Tuning a nanobody against an AsnC/Lrp ligand-binding domain

An aspartate sits on a strand in the middle of this binding site, with two loops and a helix around it. The target is an AsnC/Lrp ligand-binding domain-containing transcription regulator from unclassified Chloroflexota, possibly just one domain of it, and the binder is a 125-residue nanobody. All structures and outcomes here are computed predictions, not measurements.

Target sequence: MGLRAYFLVTLGDHMEQHKSIDMVRQLEEMPEVDFVDPVIGRRDMVIMVVAPVTVQATANKIRAREGIKDLEVLRVVSMLEHHHPSKREPVRVLVPSSV

Starting nanobody: QVQLQESGGGLVQPGGSLRLSCAASGFTVSRYIVGWFRQAPGKEREFVAASLWRWGLTNYADSVKGRFTISTDNAKNTVYLQMNSLNSGDTAVYYCAASEYYDGGDRPADEYDYWGQGTQVTVSS

In silico complex, binder last:
Amino acid sequence: MGLRAYFLVTLGDHMEQHKSIDMVRQLEEMPEVDFVDPVIGRRDMVIMVVAPVTVQATANKIRAREGIKDLEVLRVVSMLEHHHPSKREPVRVLVPSSV
Amino acid sequence: QVQLQESGGGLVQPGGSLRLSCAASGFTVSRYIVGWFRQAPGKEREFVAASLWRWGLTNYADSVKGRFTISTDNAKNTVYLQMNSLNSGDTAVYYCAASEYYDGGDRPADEYDYWGQGTQVTVSS
């Protein structure tokens, strides 16, 4: 069981759409990343990170990627002793006509 | 404060084309659902098209598929509706709307939080 955090990520305003979609897949491939959820609103995605020692190294790695405008770290407070699944299914890209 | 301003309406002959614009302020169009609705006199407001640009999601009413195209210019924070092959059934006031909620389908008008004032499109011979 490692340290858990949500990363709230905003992508640059000029980032190309296909690069945004590709970034989700690339982030899901990182060992420290449990899941990536694209979202609607002031942020573009939420990342659940599980790291053995610190989430700061993972945050710095993601923050350095091209197209990341901002990354906020929300560390999880553990109030109960139980485990979540370590990985989820990858995010699926929807067909263009399904909004 | 959120504002939506439509423009580009007008009178056009059957078979013609128009491009509507929806200029937004107070939010970033690429991160929200932005859609188009239309209302003919005496009819209920009907869904036309919507997009969530950041993630490449679009949806069209069956009556406009293949004729209308929604697109986004992020630098201008503006959403467009390109309307081709217009016919008399397309005559209506067109409204731009925005929503923070997404469930994967065409959404009823009452699920949109913000609305523009509308722009008239008239197709007549």

Numbering runs sequentially along each chain rather than following an antibody scheme. The aspartate is target D44, and the nanobody meets the site with its three binding loops, CDR1, CDR2 and CDR3. Every swap is in the nanobody, and each variant is built on and compared with the current lead, initially the starting design.

1. This variant combines S51E and R54L in CDR2 with S99L in CDR3. R54 forms a salt bridge with target D44, packs against L11, and hydrogen-bonds to S20 and the backbone of G12 and M15. S51 has no steady contact, and S99 grazes target I40. Do these swaps tend to improve or spoil predicted binding? Result: They spoil it badly, and no reliable pose emerges. Leucine has neither arginine's charge nor its side-chain hydrogen bonds, a likely cause, though the other swaps may contribute.

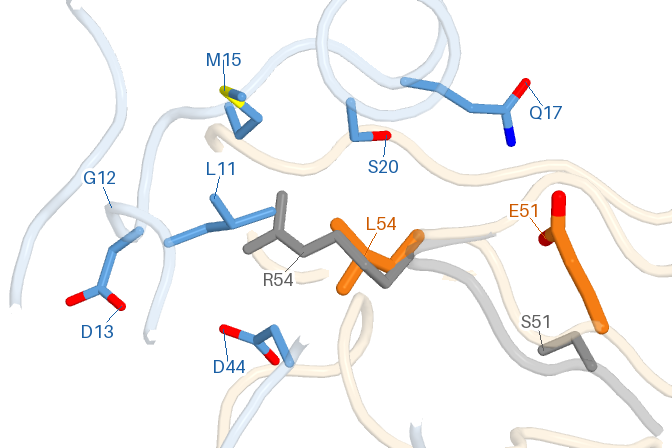
R54L and S51E near target L11, S20 and D44, with old side chains gray, new ones orange and target residues blue. Each close-up shows one of several predicted models, with close polar atoms joined by dashes; the text follows the consensus of the predictions, so the two can differ.

2. A50Y changes a CDR2 residue with no steady target contact, while R54Q replaces the arginine paired with target D44. Would you keep this variant or drop it? Result: Drop it; predicted binding suffers greatly, and the model cannot place the nanobody with confidence. Glutamine can donate hydrogen bonds but is shorter and neutral, so polarity alone may not suffice. The bulky Y50 could also be responsible.

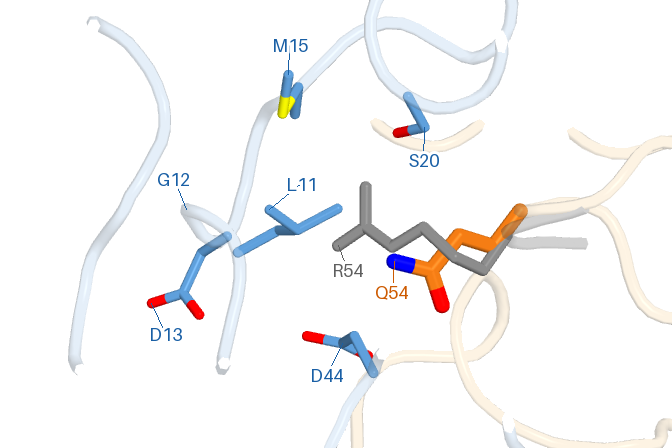
R54Q beside target G12, M15, S20 and D44.

3. Here L52F, L57I and N59Y in CDR2 join G105P in CDR3. Of the old residues, only L52 has a steady contact, with target I40. Are these swaps tolerated without loss of predicted affinity? Result: No, some is lost. F52 still rests on I40, and the others reach the target's tail: I57 meets L94 and P96, Y59 meets P96, and P105 brushes S97. Meanwhile nanobody R31 loses its contacts with target G41 and R42, so the tail contacts may come at the main site's expense.

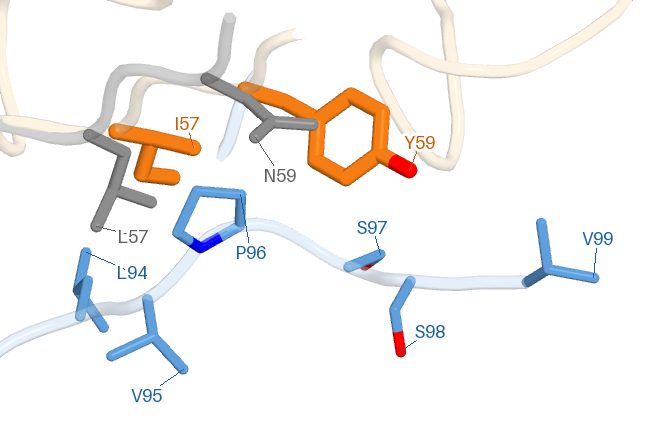
N59Y and L57I alongside target residues L94 to V99.

4. This variant carries Y32F in CDR1, L57Y in CDR2, and E100D and Y102H in CDR3. Y32 lies against target G41 and hydrogen-bonds to the R42 backbone. Y102 packs against target I40, E100 skims it, and L57 has no steady partner. Does predicted binding improve or worsen? Result: It worsens. F32 keeps G41 but, lacking a hydroxyl, loses the hydrogen bond, which may explain part of the decline. H102 and D100 make only glancing contacts, and Y57 finds no partner.

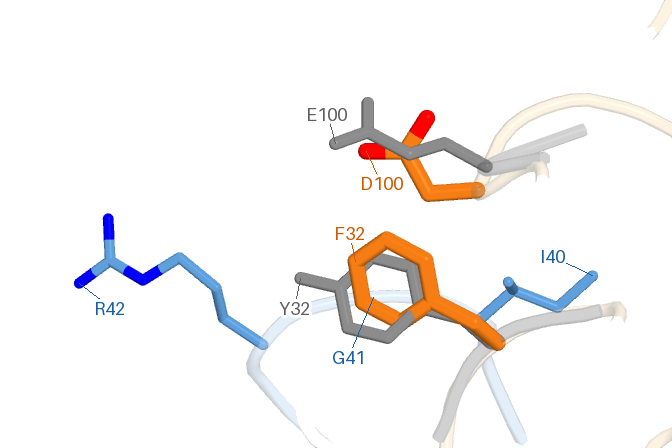
Y32F and E100D near target I40, G41 and R42.

5. R31K in CDR1 comes with S51D and G104N, two positions without steady contacts. R31 forms salt bridges with target D13 and D44, hydrogen-bonds to the L11 and G41 backbones, and packs against G41, R42 and D44. Keep or drop? Result: Drop it; computed binding suffers. K31 retains the salt bridges and the L11 bond but leaves G41 and R42, while D51 and N104 stay off the target. The pose shifts, and despite some new packing, nanobody R54 loses its salt bridge to D44. Arginine's broad, flat tip may offer more than charge alone.

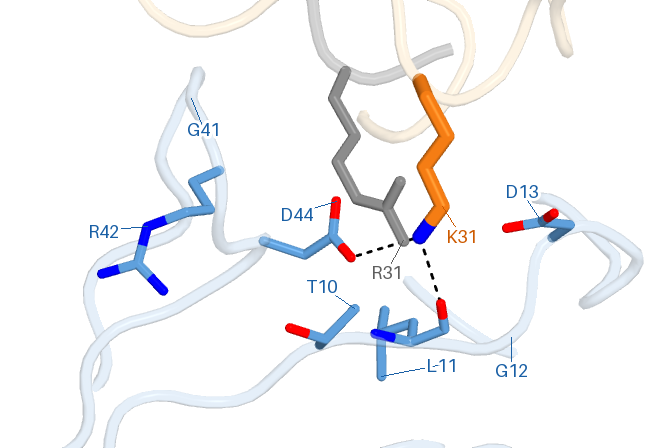
R31K among target L11, D13, G41, R42 and D44.

6. R31Y replaces the arginine between target D13 and D44, and L52W enlarges the residue on target I40. Is the pair tolerated without loss of predicted affinity? Result: No, the loss is large, and no dependable pose is found. Tyrosine cannot form salt bridges with the aspartates, and tryptophan may crowd I40. Either could account for it.

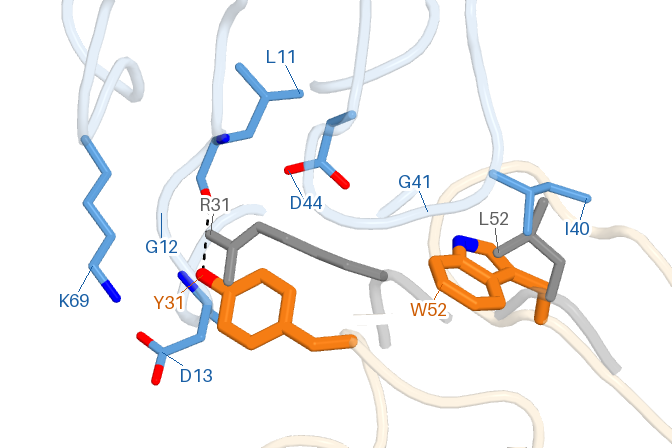
R31Y and L52W near target D13, I40 and D44.

7. G56R and T58I in CDR2 accompany S99T and Y101L in CDR3. G56 only brushes target Q17, S99 and Y101 brush I40, and T58 has no steady contact. Do these swaps help or hurt predicted binding? Result: They seem to do neither, so the current lead stays. R56 hydrogen-bonds to Q17 and packs against Q17 and I21, while the other new residues have no steady partners. The added contacts may be worth little, or be offset by the other swaps.

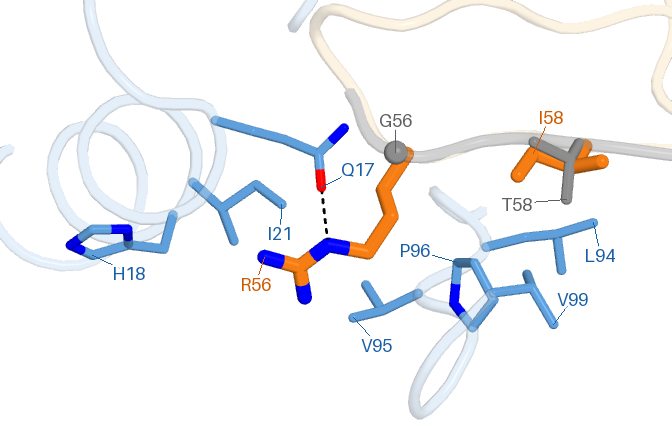
G56R and T58I near target Q17, I21 and L94.

8. This variant joins R31H, R54W, L57W and T58M. Both arginines pair with target D44, and R31 also with D13; L57 and T58 make no steady contact. Would you keep it? Result: Drop it; binding is predicted to suffer severely, with no trustworthy pose. Histidine is mostly neutral and tryptophan is uncharged, so the acidic patch probably loses both of its partners.

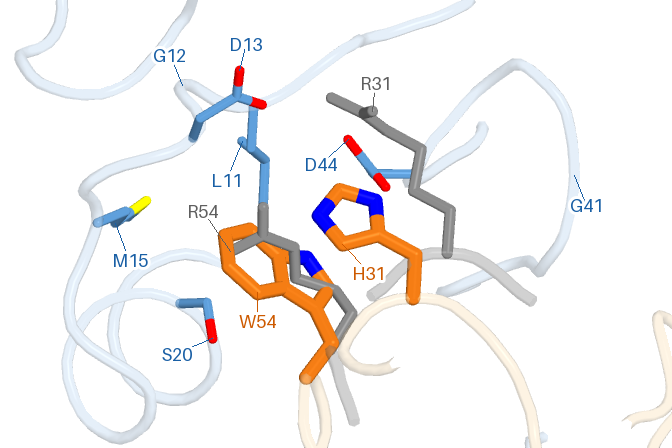
R54W and R31H around target D13, S20 and D44.

9. T28S, L52F and E100Q place a swap in each loop. T28 has no steady contact, L52 packs against target I40, and E100 just reaches it. Are they tolerated without loss of predicted affinity? Result: Yes, and it even improves, making this the current lead. S28 settles against target D13, F52 stays on I40, and Q100 packs against G41. Nanobody R54 and framework N74 gain hydrogen bonds to the D13 backbone, although R31 and Y32 give up contacts with G41. Removing a negative charge may suit this acidic site, but no swap can be credited alone. L52F also appears in variant 3, which fares worse.

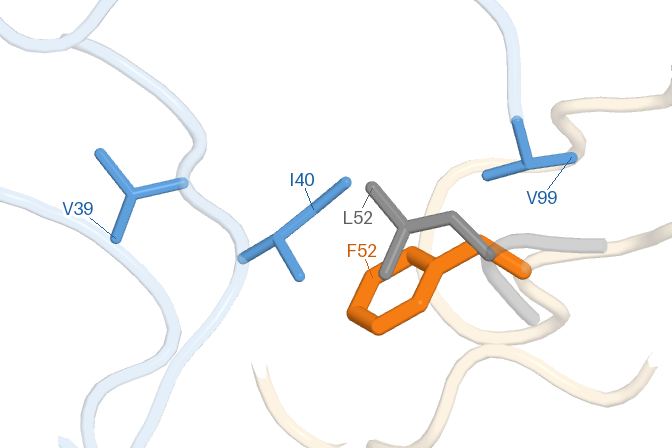
L52F beside target V39, I40 and V99.

10. W53Y and W55K in CDR2 come with G104L, at a CDR3 position without steady contact. W53 packs against target E16 and Q17 and hydrogen-bonds to Q17 through its backbone. W55 nestles among target L11, S20, I21, V24, P38, D44 and M45, hydrogen-bonding to the V39 and D44 backbones. Do the swaps improve or spoil predicted binding? Result: They spoil it badly, leaving no credible pose. The likeliest cause is W55K, which puts a thin, charged chain where a broad ring fills a largely hydrophobic pocket.

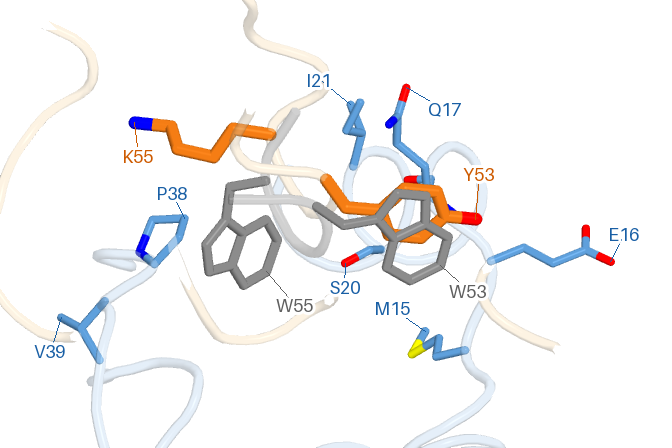
W55K and W53Y near target Q17, S20, I21 and P38.

11. W53Y returns, now with S99R, Y102G and E111A in CDR3. W53 lies against target E16 and Q17, Y102 rests on I40, and S99 and E111 have no steady contacts. Keep or drop? Result: Keep it; predicted binding improves, and all four swaps enter the current lead. Y53 leaves E16 but holds Q17, adding a hydrogen bond to its backbone. The new CDR3 residues make no steady contacts, yet nanobody R54 now packs against target L11 and D44 and forms a salt bridge with D44. Better seating of CDR2, or a more positive overall charge, may be responsible. This also points away from W53Y as the problem in variant 10.

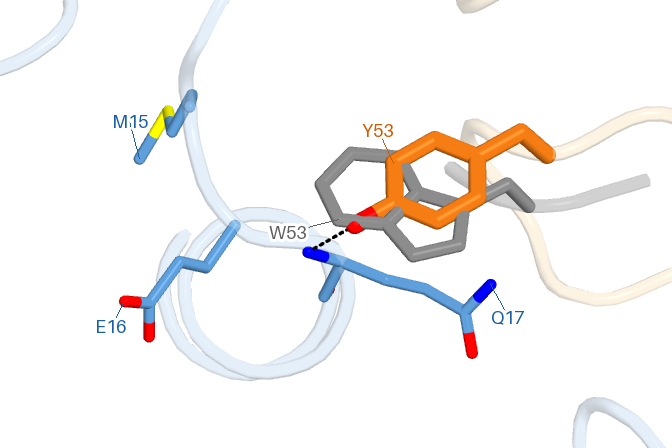
W53Y next to target M15, E16 and Q17.

12. S28F enlarges the serine lying against target D13, and G56T adds a side chain where glycine grazes Q17. Is the pair tolerated without loss of predicted affinity? Result: No, affinity falls. F28 packs against D13 and H14, and T56 against Q17. These added contacts do not explain the decline, though threonine might restrict a backbone shape that glycine allows.

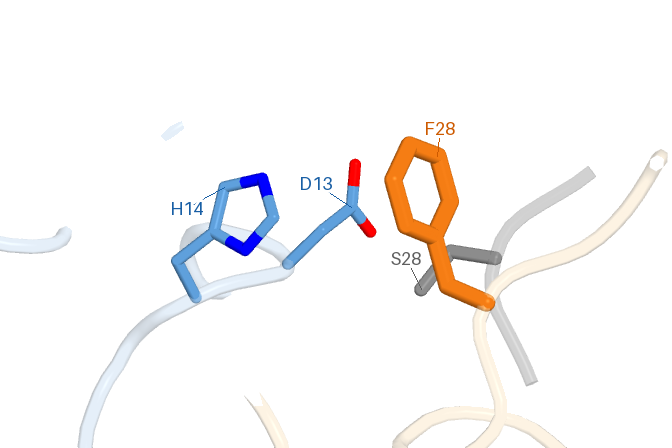
S28F beside target D13 and H14.

13. Y53E, W55D and G56Y all fall in CDR2. Y53 hydrogen-bonds to target Q17, G56 skims it, and W55 fills the pocket by I21, V24 and P38. Does predicted binding improve or worsen? Result: It worsens sharply, and the model settles on no reliable pose. Aspartate would leave the pocket mostly empty, and the new negative charges may be repelled by target E16 and D44.

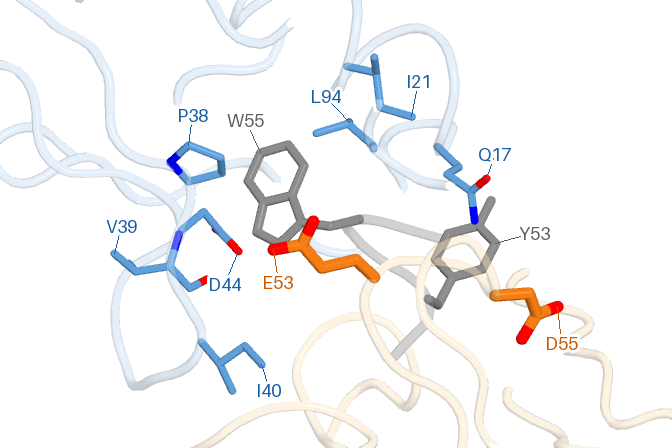
W55D and Y53E, laid onto the earlier design's pose, near target Q17, I21, P38 and D44.

14. S30A alters a CDR1 serine that hydrogen-bonds to the target D13 backbone, and G56S replaces the glycine beside Q17. Would you keep this variant? Result: Drop it; modelled binding suffers. A30 loses the bond and only brushes D13, while S56 packs against Q17 and hydrogen-bonds to it. The missing hydroxyl at position 30 may matter more than the new bond, or losing glycine may itself be costly.

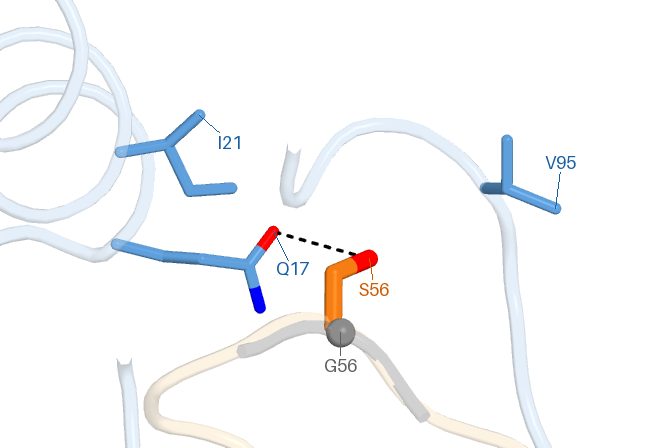
G56S near target Q17, I21 and V95.

15. S30Q and R31H change CDR1 neighbors. S30 bonds to the target D13 backbone, while R31 forms salt bridges with D13 and D44 but also lies near the like-charged target K69. Are the swaps tolerated without loss of predicted affinity? Result: No, much is lost. Q30 keeps the backbone bond and packs against D13, which nanobody S28 no longer does. H31 offers only a hydrogen bond to D13. Losing the salt bridges probably outweighs any relief from K69.

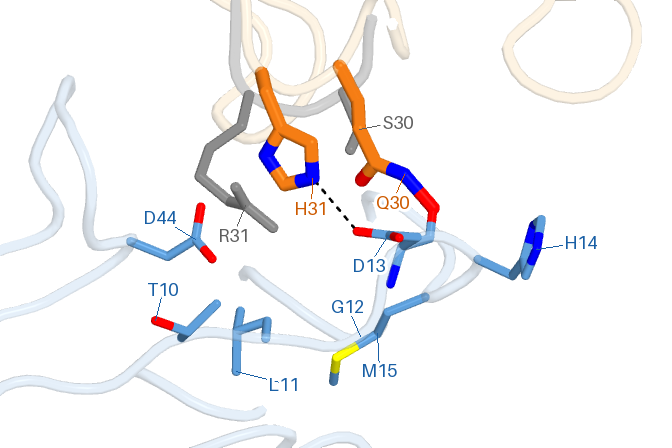
R31H and S30Q around target D13, H14 and D44.

16. This variant combines S30D, R54S and L57F. S30 bonds to the target D13 backbone, R54 engages L11, G12, S20 and D44, and L57 grazes I40. Do they tend to improve or spoil predicted binding? Result: They spoil it severely, and no convincing pose remains. Serine is probably too short and too weakly attracted to replace arginine at D44, and D30 brings a negative charge toward D13.

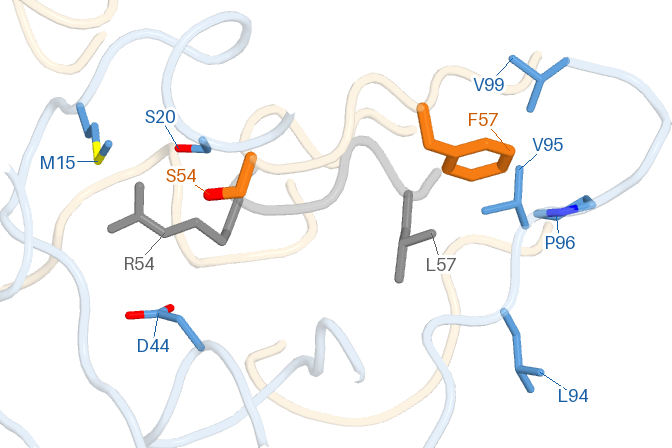
R54S and L57F near target S20, D44 and L94.

17. G104V and D110N change CDR3 residues that have no steady target contact. Keep or drop? Result: Keep it; predicted binding improves, and this becomes the current lead. Neither new residue contacts the target steadily, although nanobody R31 gains packing against target R42. The contacts say little about why. Valine might stiffen the loop, or removing another negative charge might ease the approach.

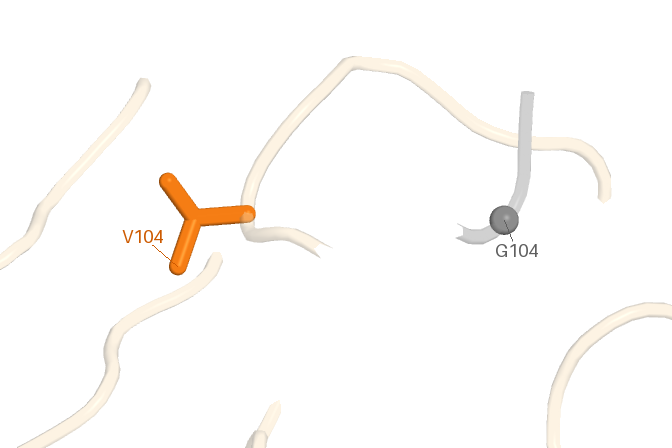
G104V, with the old binder laid onto the new pose and no target residue close enough to draw.

18. Y53W and G102Y restore two starting residues. Y53 packs against and hydrogen-bonds to target Q17, and G102 skims I40. Are they tolerated without loss of predicted affinity? Result: No, it declines. W53 regains packing against E16 but lacks the bond to the Q17 backbone, and Y102 only grazes I40. Nanobody S30 loses its bond to target D13, and R54 its bond to S20. The larger rings may unsettle neighboring contacts, though their effects cannot be separated.

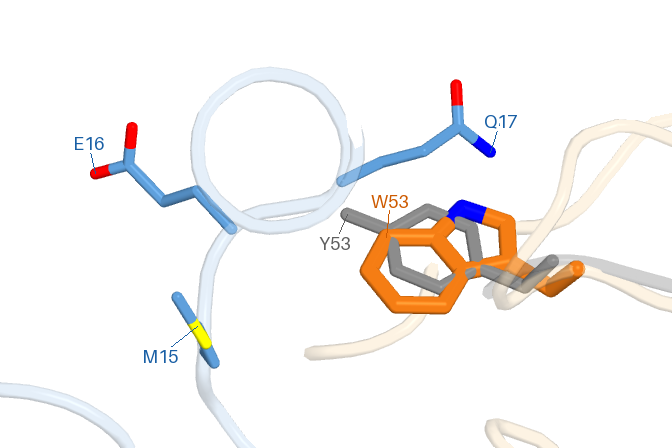
Y53W beside target M15, E16 and Q17.

The best design overall is variant 17, carrying T28S, L52F, W53Y, S99R, E100Q, Y102G, G104V, D110N and E111A. Its interface is confidently modelled, and it is predicted to bind far better than the starting nanobody.

Final nanobody: QVQLQESGGGLVQPGGSLRLSCAASGFSVSRYIVGWFRQAPGKEREFVAASFYRWGLTNYADSVKGRFTISTDNAKNTVYLQMNSLNSGDTAVYYCAARQYGDVGDRPANAYDYWGQGTQVTVSS

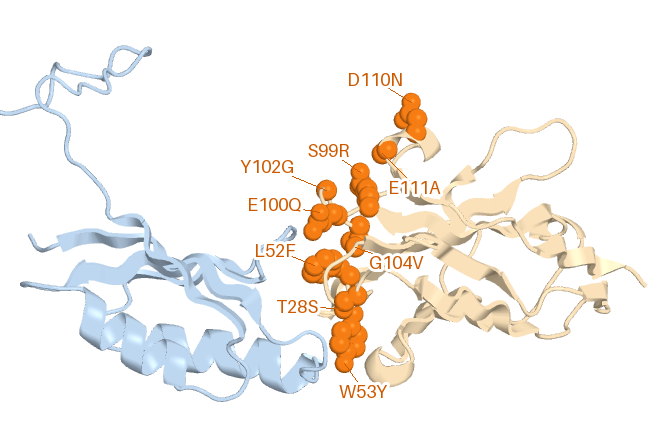
The whole final complex, with the target pale blue, the binder pale orange and side chains that differ from the start as orange spheres.

What does this target want? The predictions favor arginines at nanobody positions 31 and 54, which share target D44 while R31 also pairs with D13, and a tryptophan at 55 to fill the pocket by target I21, V24 and P38. Every variant replacing one of these fares worse, although always alongside other swaps.

Around that core, the predictions favor small serines at 28 and 30 against target D13, tyrosine at 53 against Q17, and hydrophobic I33 and F52 on I40. Nanobody Q100 and Y101 cover target G41, with Y101 also hydrogen-bonding to R42. Each improvement removes an acidic residue from CDR3, which suggests avoiding extra negative charge. The predictions also argue against charged residues at 55, and show no gain from reaching for the target's tail or adding a side chain at 56.